# Fitting a nanobody to an S4 domain

How does a binder grip a surface that mixes oily side chains, flexible lysines and stretches of bare backbone? The oily groups need covering, while any polar group stripped of water needs a new hydrogen-bond partner. That is the problem posed by this site on an RNA-binding S4 domain-containing protein from Bacillota. Every structure and outcome here is computed, not measured.

The target sequence: MTAKKIEITTEYIKLDSFLKFCGAALTGGQAKEMVKSGAVKVNNEICFQRGRKLKAGDEILIETAGARYVVEKKT

The starting nanobody: QVQLVESGGGLVQAGDSLRLSCAASGRTDSILIGGWFRQALGKEREFVAVIGLVAGQTYYTDSVKGRFTISRDNAKNTVYLQMNSLKPEDTAVYYCARGIGGPGWDPTDLGDYDYWGQGTQVTVSS

Backbone model:
């Protein structure tokens, strides 16, 4: 098990916001470029949509970094 | 409940290299961000470099790009700052910091980091 659990307090978080939220991207520009370049998979499929709404149970993978995250809802 | 300890500072000559270390202990499982700041005499503490601990993405202030490299060793809970081609202008107390991320956090904002080390002096003579 290597996925990092990331807790959100909202119903969803947009993909580019998530990348900043969890520190996978350190600026908005990095988040934008990561998504545009096809570096980010959501649920094992490449996602080019910066505004993709992520919710509890969604998995985010950045294969080149070996970084895997799972979205969880804080209750 | 997280303690940060810097080491590796010292007195060096311009052009030399130095490597700073920042070891974390305590409850570190929620920490997502590692950063370095510095404070020169008579100036405010300023951002130097930051690394995302899980994915390894980095970001640097312009004046150190190409000379400084931030890295991490997650097995040792340690973040490093490799400083090459040091200049007298790099003379400062260097502080490591760690953050938990979250909505709206800014890697260059002191207030968005949750834990701080005591600082280590780097002095670069000409």
């Amino acid at each position: 098990m290597t996925a990092k659990k990331i807790e959100i307090t909202t119903e969803y978080i947009k993909l580019d916001s998530f990348l900043k939220f969890c520190g996978a991207a350190l600026t908005g520009g990095q988040a934008k470029e990561m998504v545009k370049s096809g570096a980010v998979k959501v649920n094992n499929e490449i996602c080019f949509q910066r505004g993709r709404k992520l919710k509890a149970g969604d998995e985010i993978l950045i294969e080149t970094a070996g970084a895997r995250y799972v979205v969880e809802k804080k209750t | 409940q997280v303690q940060l300890v810097e080491s590796g500072g010292g007195l060096v000559q311009a052009g030399d290299s130095l490597r700073l270390s920042c070891a974390a202990s305590g409850r570190t499982d929620s920490i997502l961000i590692g950063g370095w700041f510095r404070q020169a005499l008579g100036k405010e503490r300023e951002f130097v470099a930051v690394i995302g601990l899980v994915a390894g993405q980095t970001y640097y202030t312009d004046s150190v790009k190409g000379r400084f490299t931030i890295s991490r060793d997650n097995a040792k809970n340690t973040v490093y700052l490799q400083m090459n081609s040091l200049k007298p202008e790099d003379t400062a107390v260097y502080y490591c910091a760690r953050g938990i991320g979250g909505p709206g956090w800014d890697p260059t904002d002191l207030g968005d980091y949750d834990y701080w080390g005591q600082g280590t002096q780097v002095t670069v003579s000409s």

Numbering runs sequentially along each chain, without an antibody scheme. The nanobody's binding loops, CDR1, CDR2 and CDR3, face a target helix carrying Lys20 and Phe21, a loop from Gly23 to Thr27, and strands bearing Lys4, Ile6, Ala67 and Tyr69. Each round alters the current lead, the best design so far, and is judged against it.

## CDR1 and CDR2 along the target's strands and loop

What happens with glutamine in place of the binder's Leu32, which rests against the target's Lys4, Ile6 and Cys22? Predicted affinity falls sharply, and no reliable pose emerges. A polar amide probably makes a poor cover for this largely apolar patch.

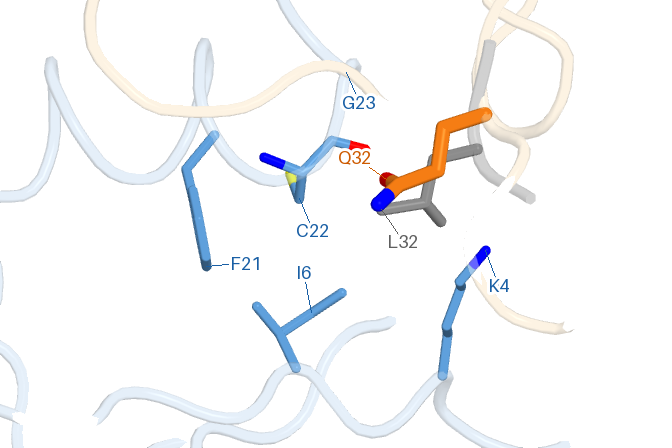
Glutamine in place of Leu32 near the target's Lys4, Ile6 and Cys22, with the old side chain gray, the new one orange and target residues blue. The close-ups each come from a single predicted structure, whose polar contacts are dashed; the text counts only contacts that most of the models share.

Does it matter if leucine stands in place of the binder's Ile33, which only grazes the target's Gly23 and Leu26? The design ranks far worse. Leucine grazes the same residues, but contacts shift elsewhere: the binder's Val50 leaves the target's Leu26 and its Gln57 leaves Gln30, while its Trp105 gains packing against Lys20 and Phe21. Moving a side chain's branch point may be enough to reseat the loops.

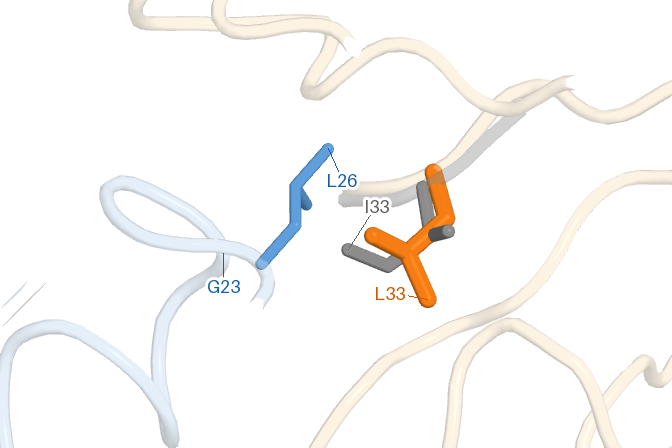
Leucine in place of Ile33, beside the target's Gly23 and Leu26.

What about phenylalanine in place of Ala55 together with histidine in place of Tyr59? The alanine sits against the target's Ala24, and the tyrosine lies on its Leu26 and Thr27. The pair is predicted to bind far worse and cannot be placed with confidence. Crowding at 55 or a smaller, more polar ring at 59 could be responsible.

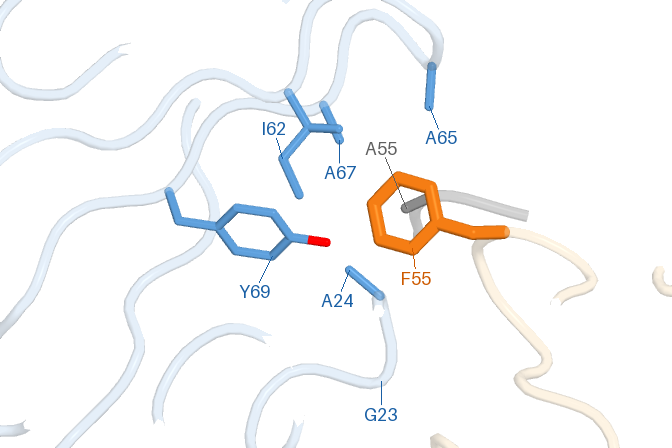
Phenylalanine in place of Ala55, near the target's Ala24, Ala65, Ala67 and Tyr69.

How does the binder fare with methionine in place of Ala55, asparagine in place of Thr58 and methionine in place of Gly102? Ala55 touches the target's Ala24, while the backbones of Thr58 and Gly102 hydrogen-bond to the target's Gln30 and Phe21, respectively. This variant comes out far behind in the prediction. Its pose is uncertain, and the three effects cannot be separated.

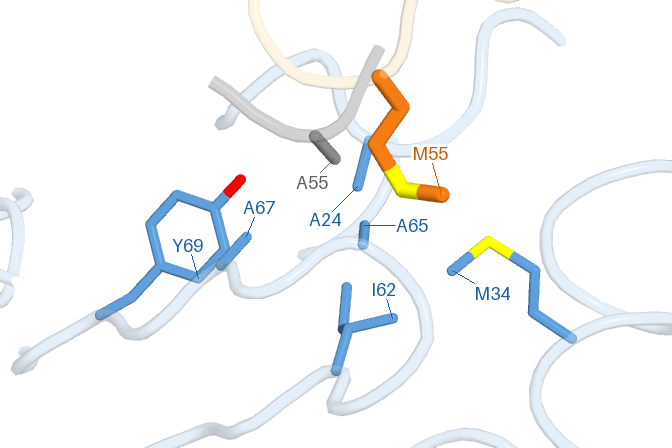
Methionine in place of Ala55, near the target's Ala24, Met34 and Ile62.

What does arginine do in place of the binder's Ile33, at its light contact with the target's Gly23 and Leu26? The replacement is predicted to be very harmful, leaving no trustworthy complex. A long, charged side chain may find neither room nor a partner here.

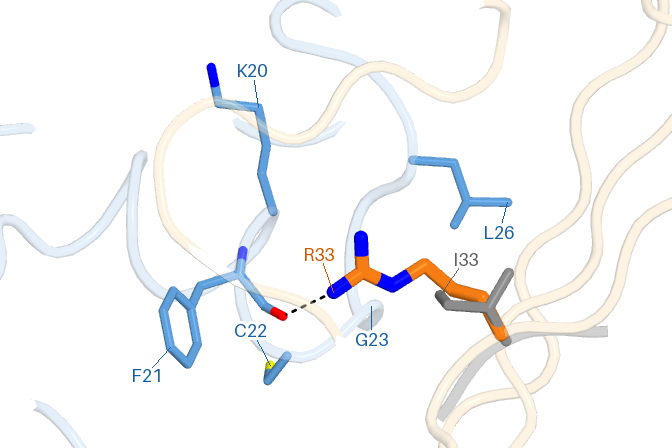
Arginine in place of Ile33, with the target's Phe21, Gly23 and Leu26.

Now take glutamate in place of Ala55, next to the target's Ala24, and leucine in place of Gly101, which just brushes the target's Phe21. Which way does the prediction go? The design ranks far worse, with no settled pose. Burying a carboxylate could be costly, as could losing glycine's flexibility.

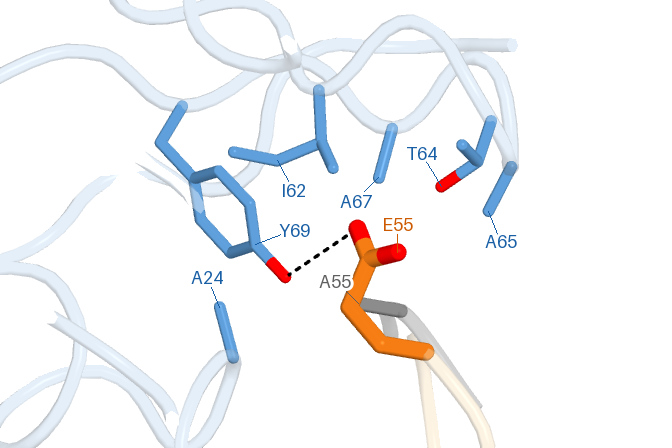
Glutamate in place of Ala55, near the target's Ala24, Ala65 and Tyr69.

## CDR3 at the target's helix, with CDR2 alongside

What follows from phenylalanine in place of the binder's Gly102, whose backbone hydrogen-bonds to that of the target's Phe21? Predicted affinity rises greatly, and this design becomes the current lead. Yet the hydrogen bond disappears and the new residue only skims Phe21, so the contacts do not explain the gain. Phenylalanine, with less backbone freedom than glycine, might help hold CDR3 in a useful shape.

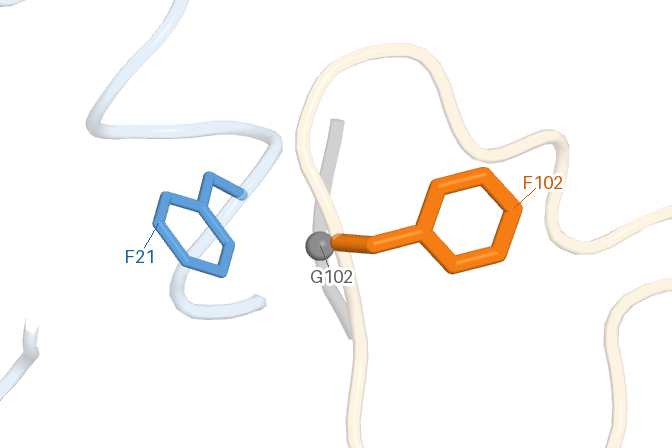
Phenylalanine in place of Gly102, beside the target's Phe21.

With Phe102 carried forward, what comes of leucine in place of Tyr59 and isoleucine in place of Pro103? The tyrosine covers the target's Leu26 and Thr27, and the proline meets its Phe21. The pair ranks worse. Both new residues keep those partners, and Ile103 also reaches the target's Ile13, but the binder's Val50 and Pro107 lose touch with Leu26. The extra contact may not repay a looser fit around that leucine.

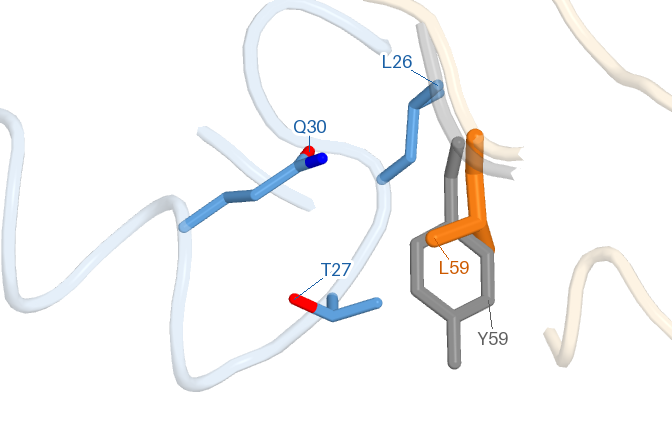
Leucine in place of Tyr59, with the target's Leu26, Thr27 and Gln30.

What is the effect of leucine in place of both Val54, which lies against the target's Ala67 and Tyr69, and Pro107, which lies against its Leu26? The variant is predicted to bind far worse. Both leucines retain these contacts, while the binder's Gln57 shifts from the target's Gln30 to Ala24. So small a change hardly explains the drop, though added bulk or the loss of proline's rigidity may contribute.

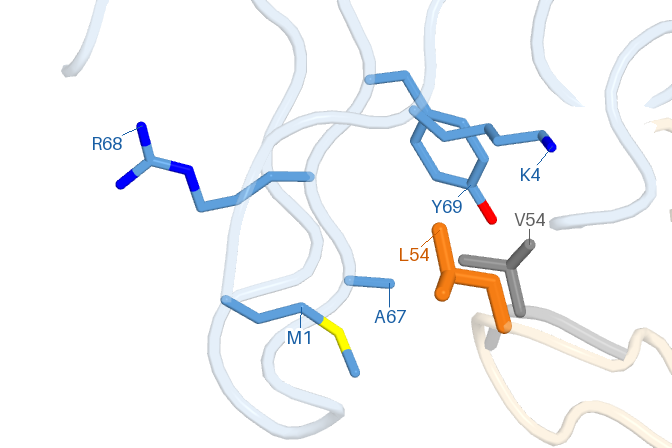
Leucine in place of Val54, near the target's Lys4, Ala67 and Tyr69.

How about leucine in place of Ala55, at the target's Ala24, with glycine in place of Pro107, at its Leu26? Predicted affinity falls steeply, and the binding geometry is left undetermined. Each larger residue tried at 55 has appeared in a much poorer design, which suggests tight space, although none was tested alone. Glycine could also slacken CDR3.

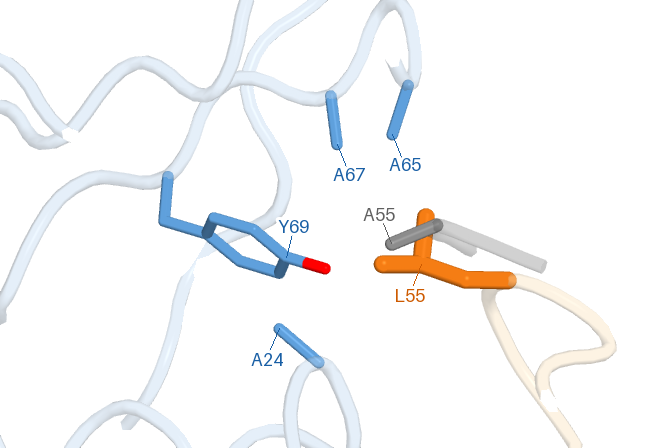
Leucine in place of Ala55, near the target's Ala24, Ala67 and Tyr69.

What if methionine goes in place of Thr58, whose backbone bonds to the target's Gln30, and isoleucine in place of Pro103, which contacts its Phe21? The combination comes out far behind in the prediction. The backbone bond survives, and Ile103 again touches the target's Ile13 and Phe21. The contacts offer no explanation, so the cost may lie in the binder's own loop shapes.

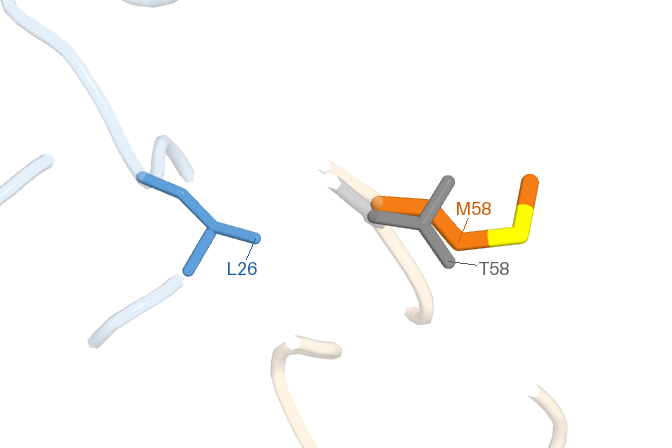
Methionine in place of Thr58, shown with the target's Leu26.

How does isoleucine serve in place of the binder's Trp105, which hydrogen-bonds to the target's Lys20 through both its backbone and its side chain? It is predicted to be very harmful. The bonds vanish and isoleucine makes only glancing contact with Lys20 and Phe21, although the binder's Pro103 picks up the target's Ile13. A short aliphatic group probably cannot stand in for the indole's broad face and donor nitrogen.

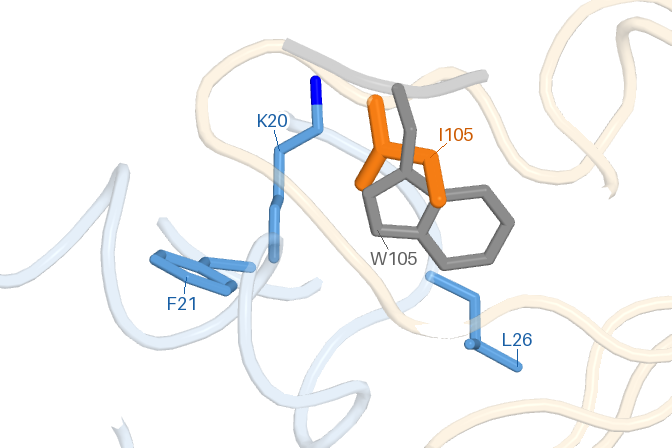
Isoleucine in place of Trp105, with the target's Lys20, Phe21 and Leu26.

## The target's Gly23 to Thr27 loop and its neighbors

What does methionine bring in place of the binder's Ile33, which makes slight contact with the target's Gly23 and Leu26? The design ranks far worse. Methionine settles more fully against Gly23 and gives up the touch on Leu26. That exchange does not obviously account for such a loss, and a closer contact evidently need not improve the prediction.

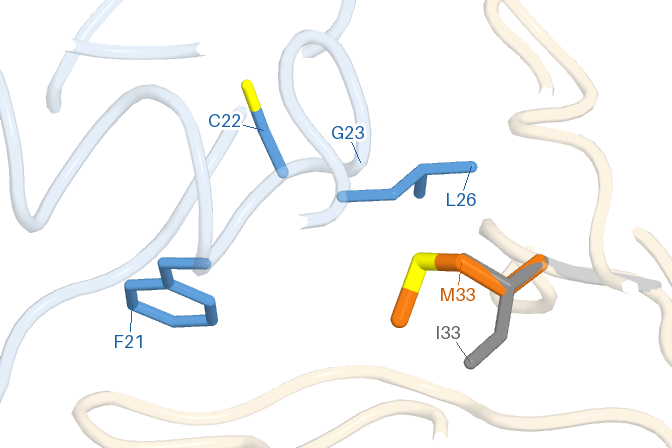
Methionine in place of Ile33, beside the target's Gly23 and Leu26.

What results from valine in place of Leu32 and arginine in place of Gln57? The leucine covers the target's Lys4, Ile6 and Cys22, and the glutamine lies along its Leu26 and Gln30. The variant is predicted to bind far worse and has no dependable pose. Valine may be too short for its patch, or arginine too long for its space.

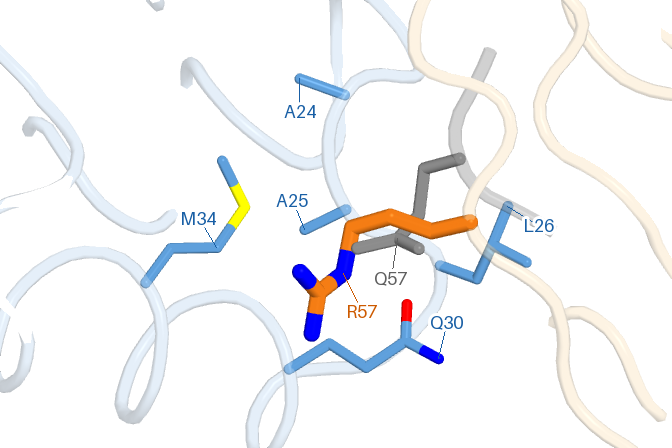
Arginine in place of Gln57, near the target's Ala24, Leu26 and Gln30.

Consider arginine in place of Leu32, isoleucine in place of Pro103 and tyrosine in place of Trp105. What happens to a design changed at the target's Ile6 patch, at its Phe21 and at its Lys20 hydrogen bonds all at once? Predicted affinity falls a long way, and no convincing complex forms. The result fits the earlier losses at 32 and 105, without singling out any replacement.

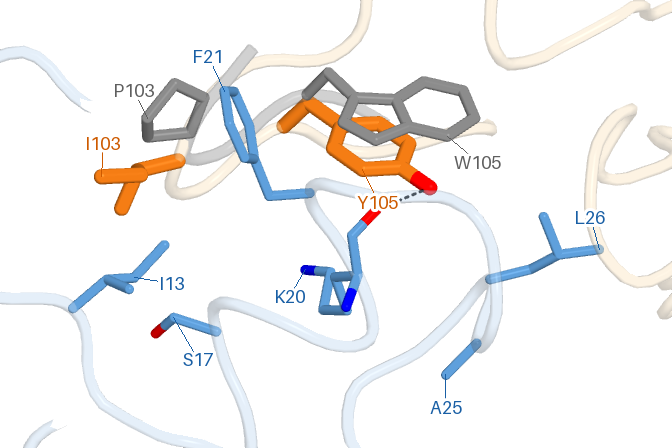
Tyrosine in place of Trp105 and isoleucine in place of Pro103, with the target's Ile13, Lys20 and Phe21.

The binder's Val50, Tyr59 and Pro107 all press on the target's Leu26, with Tyr59 also on Thr27. What do isoleucine in place of Val50, asparagine in place of Tyr59 and methionine in place of Pro107 do together? They rank far worse, and the binder's position becomes uncertain. Reshaping so much of the enclosure around Leu26 plausibly spoils its fit.

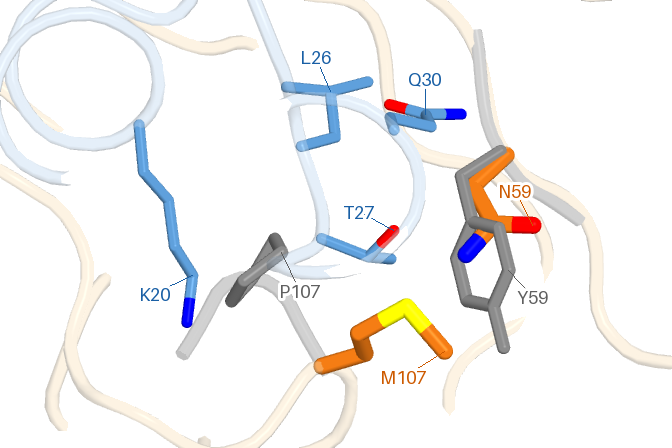
Methionine in place of Pro107 and asparagine in place of Tyr59, laid onto the earlier design's pose near the target's Lys20, Leu26 and Thr27.

And threonine in place of Ile33, lightly touching the target's Gly23 and Leu26, with serine in place of Gln57, lying on its Leu26 and Gln30? This pair comes out ahead in the prediction, and both replacements enter the current lead. Thr33 keeps the same faint contacts. Ser57 leaves Gln30, stays on Leu26 and hydrogen-bonds to the backbone of the target's Ala24. A short hydroxyl side chain seems well suited to that exposed backbone, though threonine may share the credit.

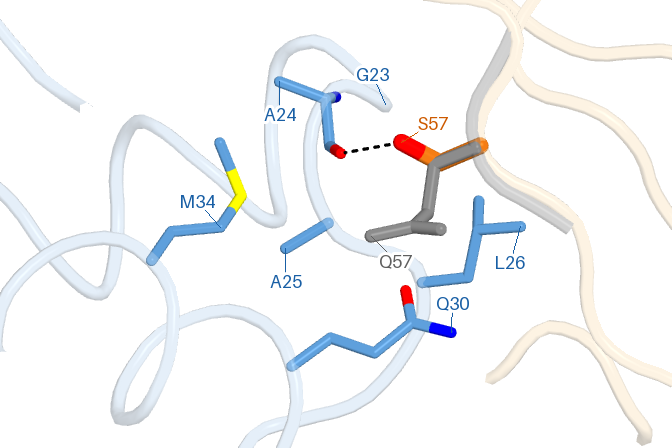
Serine in place of Gln57, with the target's Ala24, Leu26 and Gln30.

What about methionine in place of Thr33, glycine in place of Phe102 and arginine in place of Pro103? Thr33 grazes the target's Gly23 and Leu26, Phe102 skims its Phe21, and Pro103 rests on that same ring. The design is predicted to bind worse. Met33 meets Gly23, Gly102 regains its backbone bond to Phe21, and Arg103 lies on Phe21 while bonding to the target's Thr10. The binder's Trp105 loses its bond to the target's Lys20 backbone. Giving up Phe102 is a likely cost, considering its effect alone.

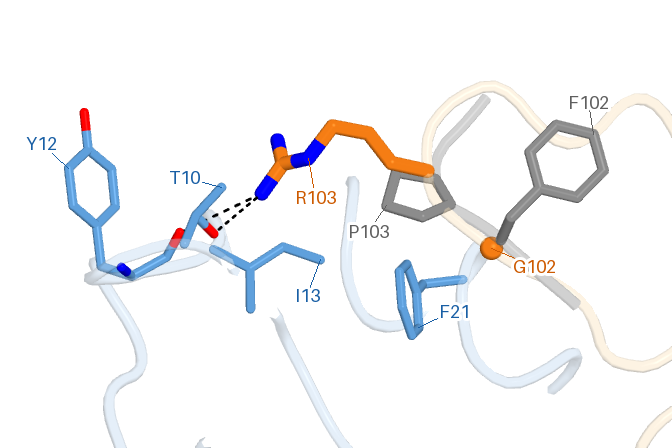
Arginine in place of Pro103 and glycine in place of Phe102, with the target's Thr10, Ile13 and Phe21.

What about methionine in place of Thr33, serine in place of Gly99 and arginine in place of Pro103? Thr33 sits lightly by the target's Gly23 and Leu26, Gly99 has no lasting target contact, and Pro103 rests on the target's Phe21. Predicted affinity rises, and all three are kept. Met33 meets Gly23, the backbone of Arg103 bonds to the target's Lys20, and Ser99 still has no steady partner on the target. The binder's Phe102 now lies against Lys20 and forms the backbone bond with Phe21, while its Trp105 gains the target's Asp16 and loses its bond to the Lys20 backbone.

CDR3 seems to have reseated on the helix. This design differs from the previous round's only in having Phe102 and Ser99, so one or both make the difference. Met33, costly alone earlier, is at least tolerated in this setting.

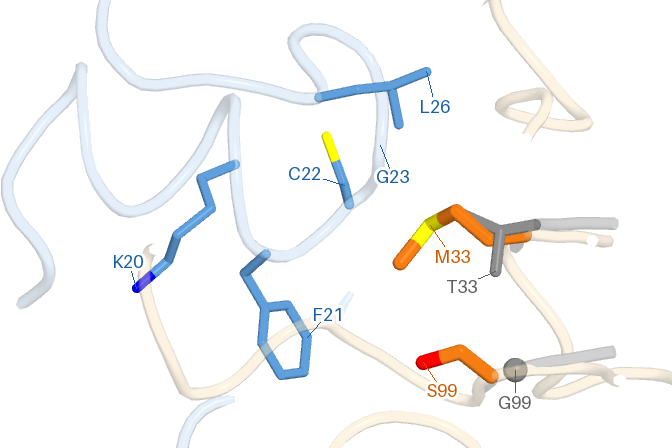
Methionine in place of Thr33 and serine in place of Gly99, with the target's Lys20, Phe21 and Gly23.

## The whole interface

The best design overall carries Met33, Ser57, Ser99, Phe102 and Arg103. It is predicted to bind far better than the starting nanobody, and its interface is modelled with confidence.

Its sequence: QVQLVESGGGLVQAGDSLRLSCAASGRTDSILMGGWFRQALGKEREFVAVIGLVAGSTYYTDSVKGRFTISRDNAKNTVYLQMNSLKPEDTAVYYCARSIGFRGWDPTDLGDYDYWGQGTQVTVSS

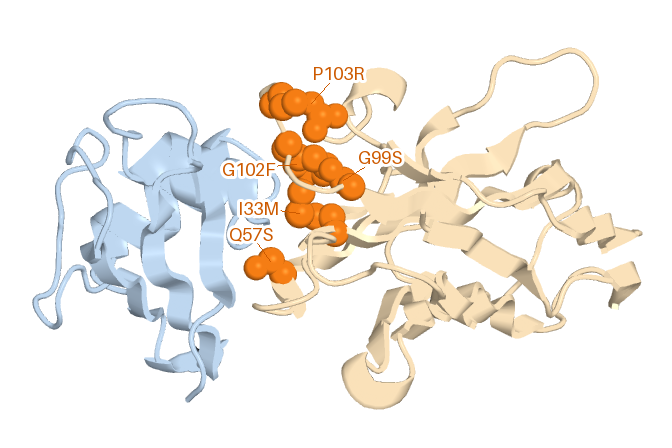
The final complex, with the target pale blue, the binder pale orange and side chains that differ from the start as orange spheres.

What, then, does this target want? Along its strands, the predictions favor apolar cover of modest size: the binder's Leu32 over Lys4, Ile6 and Cys22, and its Val54 on Ala67 and Tyr69. At the target's loop they favor a small residue at 55 against Ala24, a serine at 57 bonding to the backbone, and Val50, Tyr59 and Pro107 enclosing Leu26. The backbones of the binder's Asp29 and Thr58 add hydrogen bonds to the target's Lys4 and Gln30.

At the helix they favor large aromatics. Phe102 gives the clearest single gain, and Trp105 spreads across the target's Asp16, Ser17, Lys20 and Gly28, with Arg103 bonding to Lys20 through its backbone. They argue against a polar residue at 32, a small aliphatic one at 105 and, less certainly, bulk at 55 or disturbing the enclosure of Leu26. Position 33 depends on its context, so even a conservative replacement there needs checking with the rest of the design in place.